# Fitting a nanobody to CyaY

How does a binder grip a surface where small hydrophobic groups lie scattered among amides, hydroxyls and charges? Covering the former is favorable, but the latter need new partners when they lose their water. This is the problem posed by the exposed strands and neighboring helical residues of the iron-sulfur cluster assembly protein CyaY from Rhodospirillales.

Target sequence: MPLDSKTFETKAGKILHDIFEQIDDALGDIMDVDFEAGIVNIELENGSQYVINKQAPNLEIWLSSPVSGAKHFYFDEQQDSWIDTRTGEKLYDLLSNEMTSVSGTPFSLKLS

Starting nanobody: EVQLVESGGGLVQAGGSLRLSCVASGIISKYSQMAWYRQPPGNERDWVATIIGRVTYYADSVKGRFTVSRDNAKNTLYLQMNSLEPEDTATYYCWDEERKIWGQGTLVTVSS

A model of the two together, with the target as the first chain:
Amino acid sequence: MPLDSKTFETKAGKILHDIFEQIDDALGDIMDVDFEAGIVNIELENGSQYVINKQAPNLEIWLSSPVSGAKHFYFDEQQDSWIDTRTGEKLYDLLSNEMTSVSGTPFSLKLS
Amino acid sequence: EVQLVESGGGLVQAGGSLRLSCVASGIISKYSQMAWYRQPPGNERDWVATIIGRVTYYADSVKGRFTVSRDNAKNTLYLQMNSLEPEDTATYYCWDEERKIWGQGTLVTVSS
């Protein structure tokens, strides 16, 4: 079910801000976490980068991961979650697993 | 008021190349997210390429053939299109994610 543009912007903006805060709070001492112009950037100690952004004409959140590559997520109203368009994986699960792996520190994004 | 103006479209034979330009009529952030979309005749507008800073993303159908780039000093976004196919025939639009604006489009026709 496609969202309308206004609802997309509200939900996507909230999730990006939340991702930024949680990763910065937990892992900001060992990676460079930035949130500017609606884009989350995470630079790892080895220089690899994550980019998480909106792509509004597609009503999607996009992730560029140095581990898993480019991923696109849509909001699934039934699951109340951002879902990978190809695999069905949840954005928060993917990021939690990858942040744990790249940091060597248990980490899990919490949804309210 | 910021406007986006695409140019460089035209008629080209299959296998040929074109370079599209998108000029912004105002100050844009050098880290802003911009994209190219295309609308084939009688079809929906499809994503082609996105650039965020220096990081680029491409639709599977154009990878290896198209290159998106930007010249921040000229407020210009480019799309270099090589090895054009008839299926690339479309009106091409640029998109500014921060301002949520489209250009008016430039027509590309690829003949066999």

All structures and binding effects here are computed, not measured. Numbering is sequential along each chain and follows no antibody scheme. Mutations are always in the binder, and each mutant is made from and compared with the incumbent, the best design so far.

## Mutant 1

Problem: What does Y31->H/W95->F, in CDR1 and CDR3, do to the starting design?

Solution: Computed binding goes down sharply. Binder Y31 originally grazes target I39, while binder W95 rests against target P57. The mutant has no reliable pose, so its contacts cannot show which mutation matters.

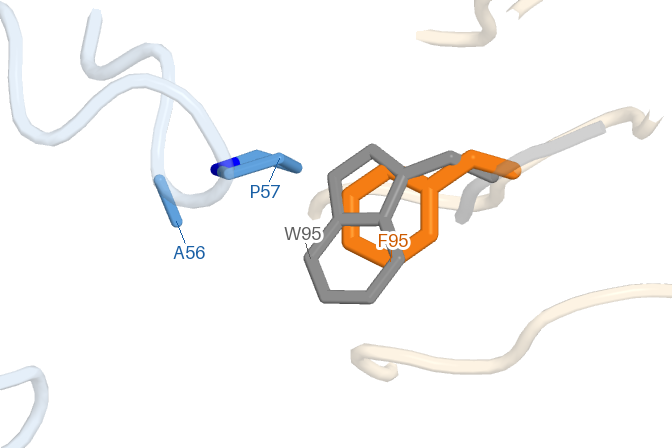
W95->F near target A56 and P57, with the old side chain gray, the new one orange and target residues blue. Here and below, any dashes link polar atoms that lie close in one sampled model; the text follows the consensus of the predictions, so the two can differ.

## Mutant 2

Problem: How does Y57->F/E97->L, in CDR2 and CDR3, fare?

Solution: It is a far poorer predicted binder and cannot be placed with confidence. In the incumbent, Y57 lies against target S64, and E97 contacts target Q55 and A56, hydrogen-bonding to the A56 backbone. Leucine cannot make that bond, a possible cause of the loss.

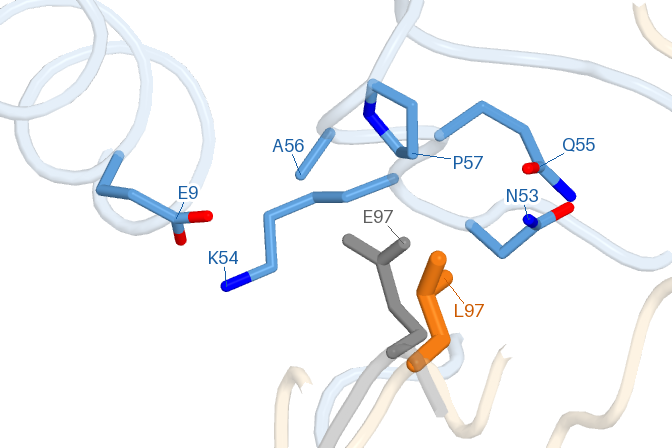
E97->L beside target E9, Q55 and A56.

## Mutant 3

Problem: What follows when Y57->N/E98->Q puts amides in CDR2 and CDR3?

Solution: The mutant is predicted to bind better and becomes the incumbent. Binder N57 gives up tyrosine's contact with target S64 and only brushes target A70. Binder E98 has no steady partner, whereas Q98 meets target loop residue A37 and hydrogen-bonds to its backbone. Binder I52 also gains contact with target V51. The new bond plausibly helps, although neither mutation is tested alone.

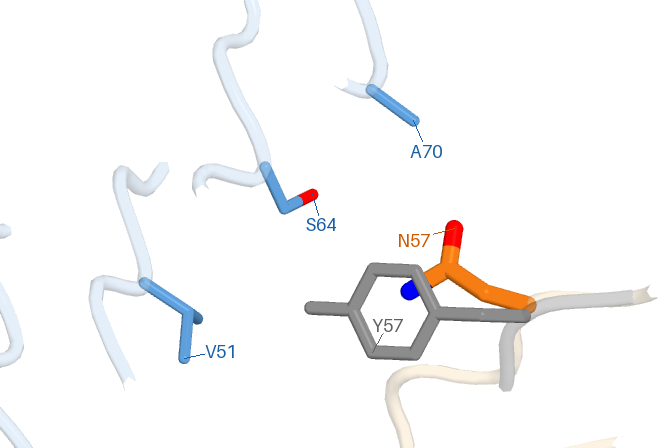
Y57->N near target V51, S64 and A70.

## Mutant 4

Problem: What is the effect of G53->L in CDR2?

Solution: Computed binding goes up, and L53 is carried forward. Glycine makes no lasting contact, but leucine reaches N41 on a target strand. It probably helps by covering surface that glycine leaves open.

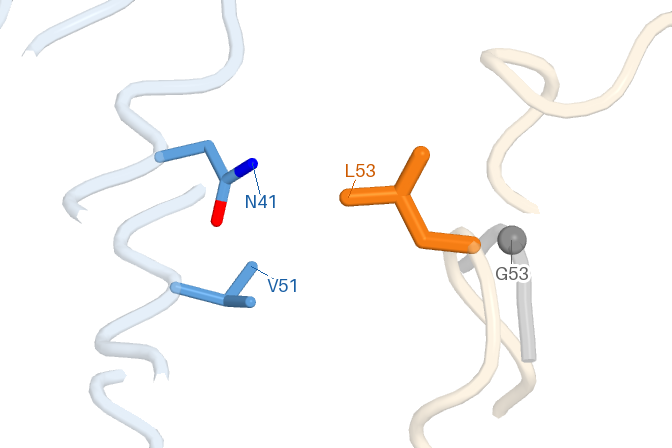
G53->L beside target N41 and V51.

## Mutant 5

Problem: How does Y31->G/E97->R compare with the incumbent?

Solution: It is expected to reduce affinity greatly, and no dependable pose emerges. Glycine removes the binder ring that now lies against target E36. Arginine might relieve repulsion between binder E97 and target E9, but it cannot accept the hydrogen bond from the target A56 backbone. Either mutation could be responsible.

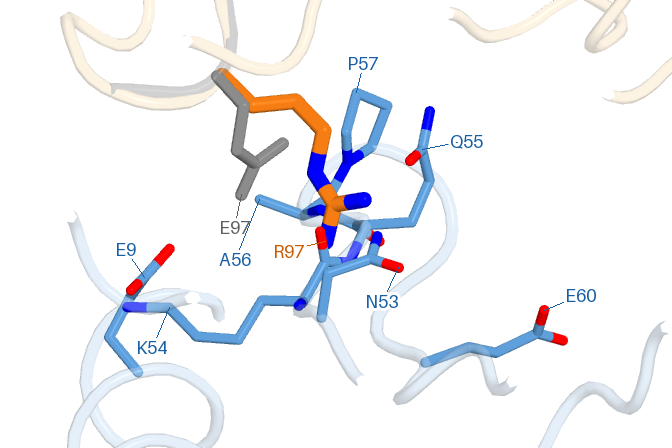
E97->R, laid onto the earlier design's pose, near target E9, Q55 and A56.

## Mutant 6

Problem: What does W95->L do alone in CDR3?

Solution: It brings a large predicted loss, with no trustworthy pose. Binder W95 sits against target P57, and proline rings associate well with aromatic faces. The smaller, nonaromatic leucine apparently cannot substitute, and the phenylalanine of mutant 1 may also be too small.

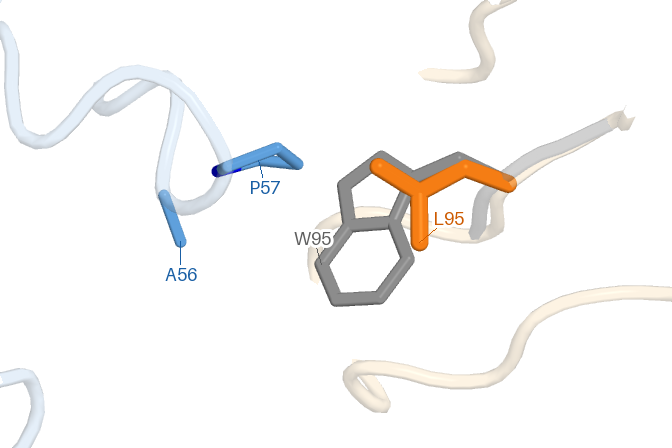
W95->L, laid onto the earlier design's pose, near target A56 and P57.

## Mutant 7

Problem: What comes of I52->V/N57->R, both in CDR2?

Solution: This is a better predicted binder and the new incumbent. Binder V52 keeps isoleucine's contacts with target I39 and V51 but loses target N53. Where binder N57 only skims the surface, R57 hydrogen-bonds to target S64 and H72 and lies against A70. Binder L53 gains target V51, while binder W47 loses target H72. Arginine's reach may explain the gain, though valine could contribute.

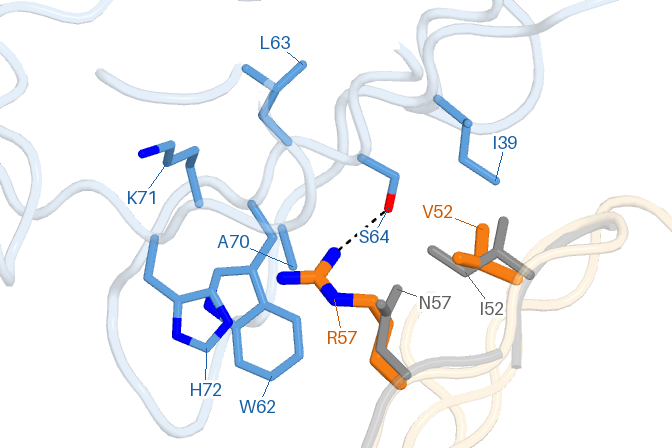
I52->V/N57->R with target I39, S64, A70 and H72.

## Mutant 8

Problem: How does binding respond to W95->F/E97->H in CDR3?

Solution: The mutant is predicted to bind far worse, and its placement is uncertain. The incumbent's W95 and E97 together cover target Q55, A56 and P57. Shrinking the ring and removing the carboxylate probably disturbs this patch, but the effects cannot be separated.

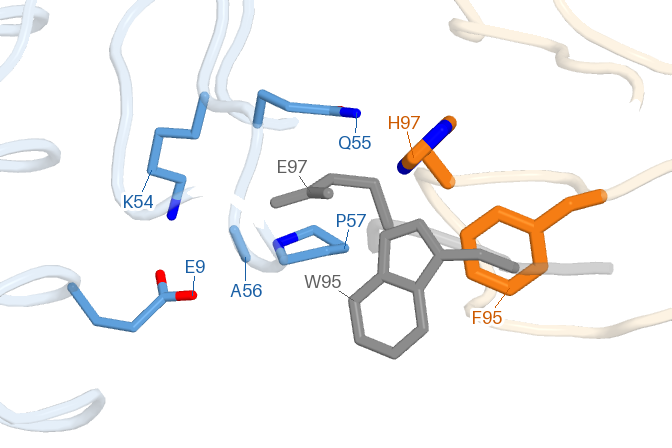
W95->F/E97->H near target E9, Q55, A56 and P57.

## Mutant 9

Problem: Y31->F/R57->D removes a hydroxyl and reverses a charge. What results?

Solution: Computed binding is about the same, so the incumbent stays. Binder F31 meets target E36 as tyrosine does. Binder D57 keeps a hydrogen bond to target H72 but loses S64 and A70. New contacts from binder W47 to target H72 and binder T50 to target W62 may compensate.

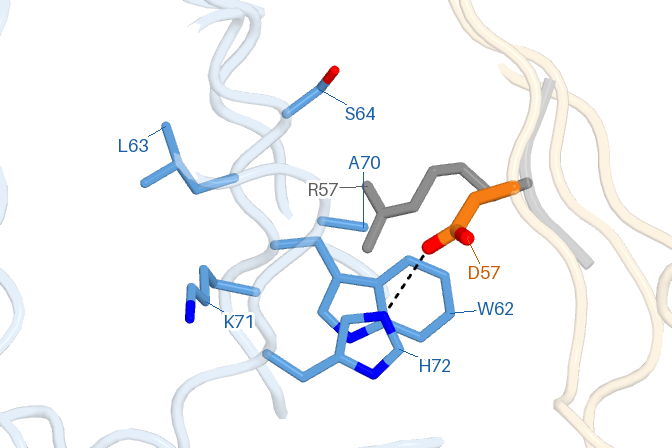
R57->D near target S64, A70 and H72.

## Mutant 10

Problem: What happens with L53->G/Q98->R?

Solution: The predicted loss is large. Binder position 53 lets go of target N41 and V51, and position 98 loses target A37, backbone bond included. Neither replacement finds a steady partner. This fits the value of leucine in mutant 4, though arginine's share is unknown.

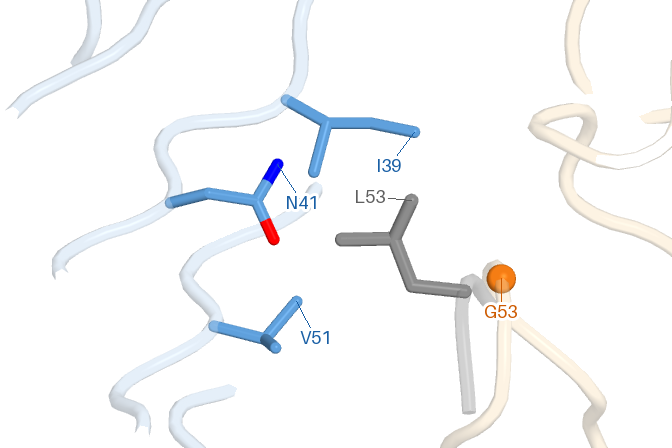
L53->G beside target I39, N41 and V51.

## Mutant 11

Problem: Where does L53->E/R54->K, in CDR2, leave binding?

Solution: Computed binding goes down. Binder E53 hydrogen-bonds to target N41 but gives up leucine's packing against N41 and V51. Binder K54 loses arginine's faint contact with target Q49. A polar bond seems a poor exchange for nonpolar coverage here.

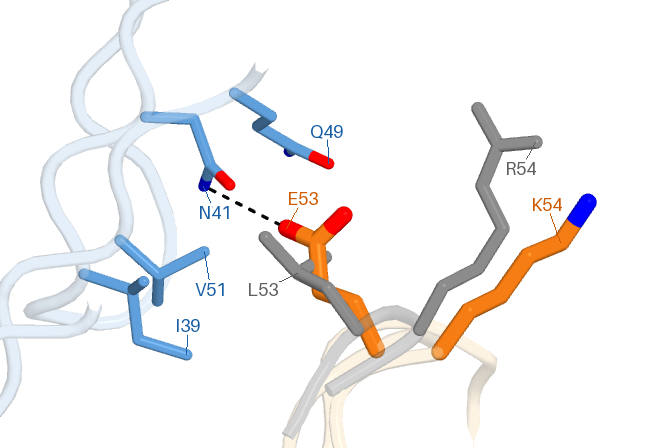
L53->E/R54->K with target N41, Q49 and V51.

## Mutant 12

Problem: How do the aromatic substitutions Y31->F/L53->Y perform?

Solution: They give a much poorer predicted binder. Binder F31 retains target E36, while binder Y53 keeps target N41 but loses V51. Since Y31->F also appears in the neutral mutant 9, suspicion falls on Y53, whose rigid ring may fit less well than leucine.

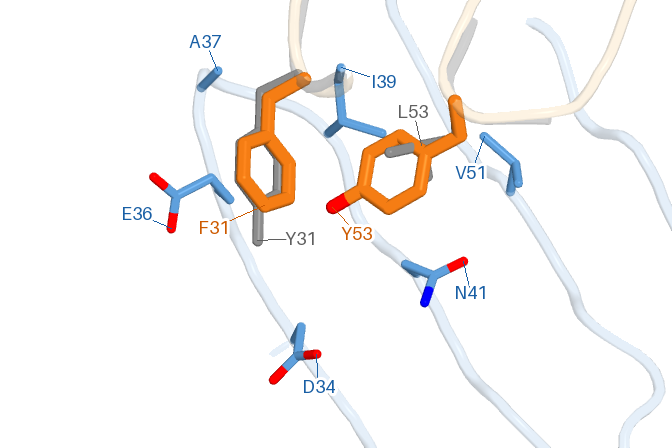
Y31->F/L53->Y near target E36, N41 and V51.

## Mutant 13

Problem: What does V55->R do in CDR2?

Solution: It is expected to reduce affinity severely. Binder V55 nestles against target V51 and S64. With R55 the nanobody adopts a different pose, in which arginine forms salt bridges with target D24 and D29, bonds to the D24 backbone and contacts G28 and D29. Arginine presumably fits badly in valine's place, and its new partners do not appear to compensate.

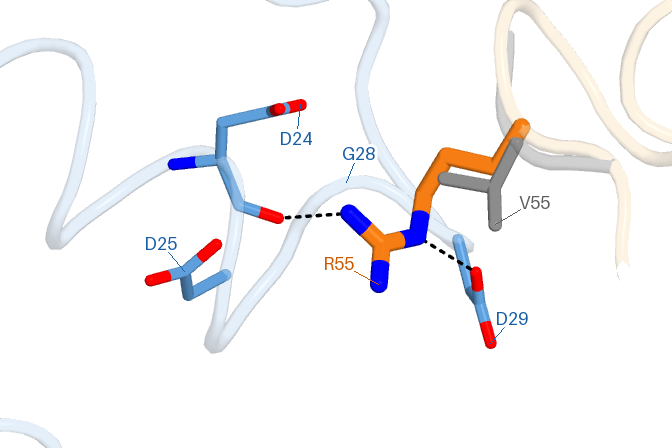
V55->R, with the old binder laid onto the new pose, near target D24, G28 and D29.

## Mutant 14

Problem: L53->R/E97->A makes the binder more positive. With what effect?

Solution: Computed binding falls steeply. Binder R53 keeps target N41 and forms a salt bridge with D34, but loses V51. Binder A97 loses glutamate's hold on target Q55 and A56, and neighboring binder Q98 leaves target A37. The new ion pair and reduced like-charge crowding apparently cannot offset these losses.

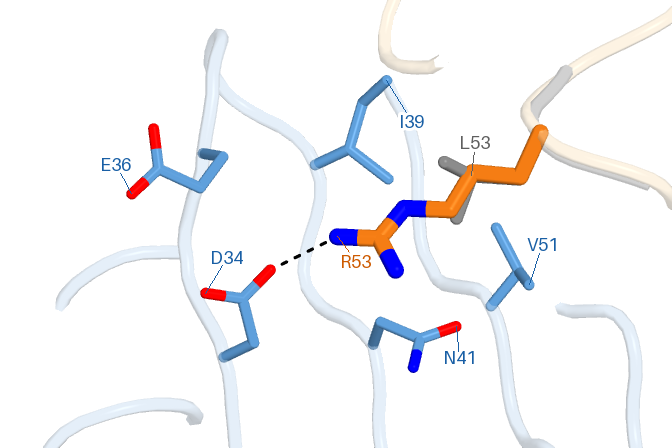
L53->R near target D34, N41 and V51.

## Mutant 15

Problem: What is the outcome of E97->D/K100->Q in CDR3?

Solution: The mutant is predicted to bind much worse. The shorter binder D97 lacks the bond to the target A56 backbone and only grazes K54 and A56. Binder Q100 loses lysine's salt bridge to target E9 and its close fit against E9 and A56. Bonds from binder Q98 to target A37 and binder R57 to target H72 also vanish, suggesting that the disturbance spreads.

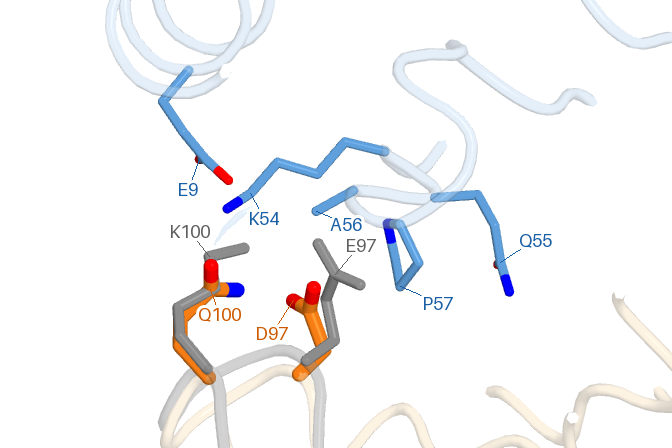
E97->D/K100->Q beside target E9, K54 and A56.

## Mutant 16

Problem: V55->T swaps a methyl for a hydroxyl. How does it compare?

Solution: Predicted binding is essentially unchanged, and the incumbent remains. Binder T55 touches target V51 and S64 more lightly than valine, while binder L53 gains target I39. Threonine's similar size probably explains why it is tolerated where arginine is not.

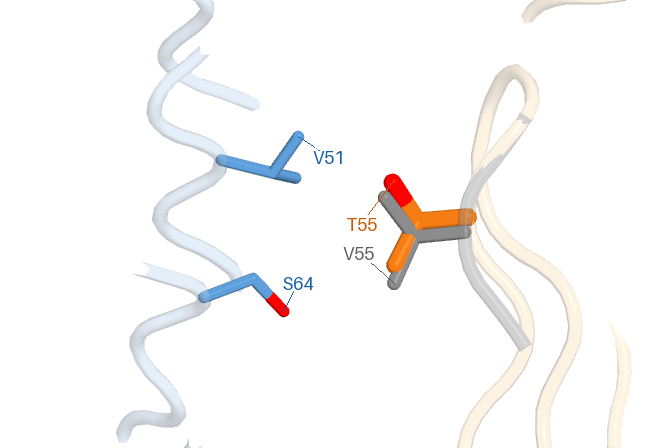
V55->T beside target V51 and S64.

## Mutant 17

Problem: What happens when T50->I/R57->F makes CDR2 more hydrophobic?

Solution: The result is a predicted loss. Binder I50 trades threonine's hydrogen bond to target Q55 for packing against Q55 and W62. Binder F57 covers target W62, L63, S64 and A70 but lacks arginine's bonds to S64 and H72. Binder W47, V52 and L53 gain target H72, N53 and I39, respectively. The added packing seemingly fails to repay the lost hydrogen bonds.

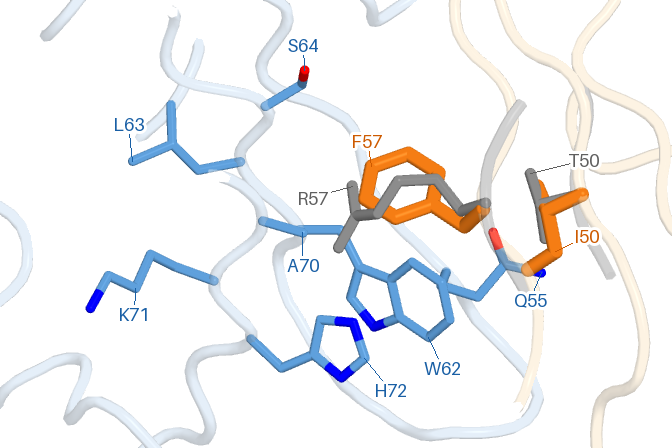
T50->I/R57->F with target Q55, W62, S64 and H72.

## What CyaY wants from a binder

The overall best is mutant 7, which carries I52->V/G53->L/Y57->R/E98->Q relative to the start. It is predicted to bind far better than the starting nanobody, with a confidently modelled interface.

Final sequence: EVQLVESGGGLVQAGGSLRLSCVASGIISKYSQMAWYRQPPGNERDWVATIVLRVTRYADSVKGRFTVSRDNAKNTLYLQMNSLEPEDTATYYCWDEQRKIWGQGTLVTVSS

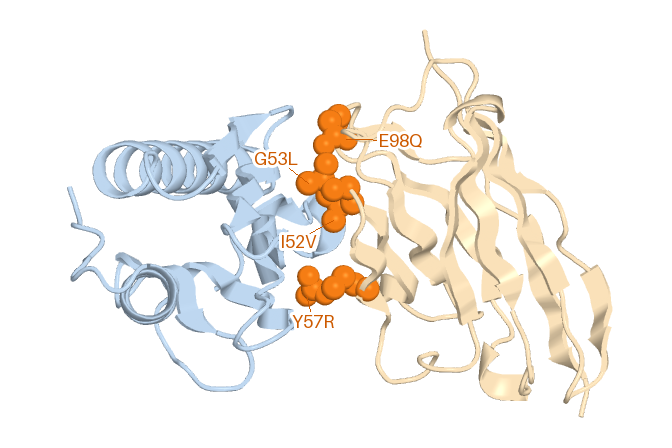
The final complex, with the target pale blue, the binder pale orange and side chains that differ from the start as orange spheres.

The predictions favor a CDR3 that keeps the broad ring of W95 against target P57 and glutamate at 97 reaching the target A56 backbone. Every mutant replacing E97 is a far poorer predicted binder, although each carries another mutation. Binder Q98 adds an amide for the target A37 backbone, and binder K100 a positive charge for target E9.

In CDR2 they favor aliphatic side chains over target I39, N41 and V51: valine or isoleucine at 52, leucine at 53, and a compact residue at 55, where threonine also serves. Position 57 appears to suit a hydrogen-bonding partner for target H72, of either charge.

Binder Q33, Y37 and T50 hydrogen-bond to target Q55, while framework W47, D60 and W102 meet target W62, R86 and P57, respectively. None is tested alone. Overall, the predictions argue against shrinking W95, putting arginine at 55, or giving up fitted contacts for a new salt bridge or extra hydrophobic surface.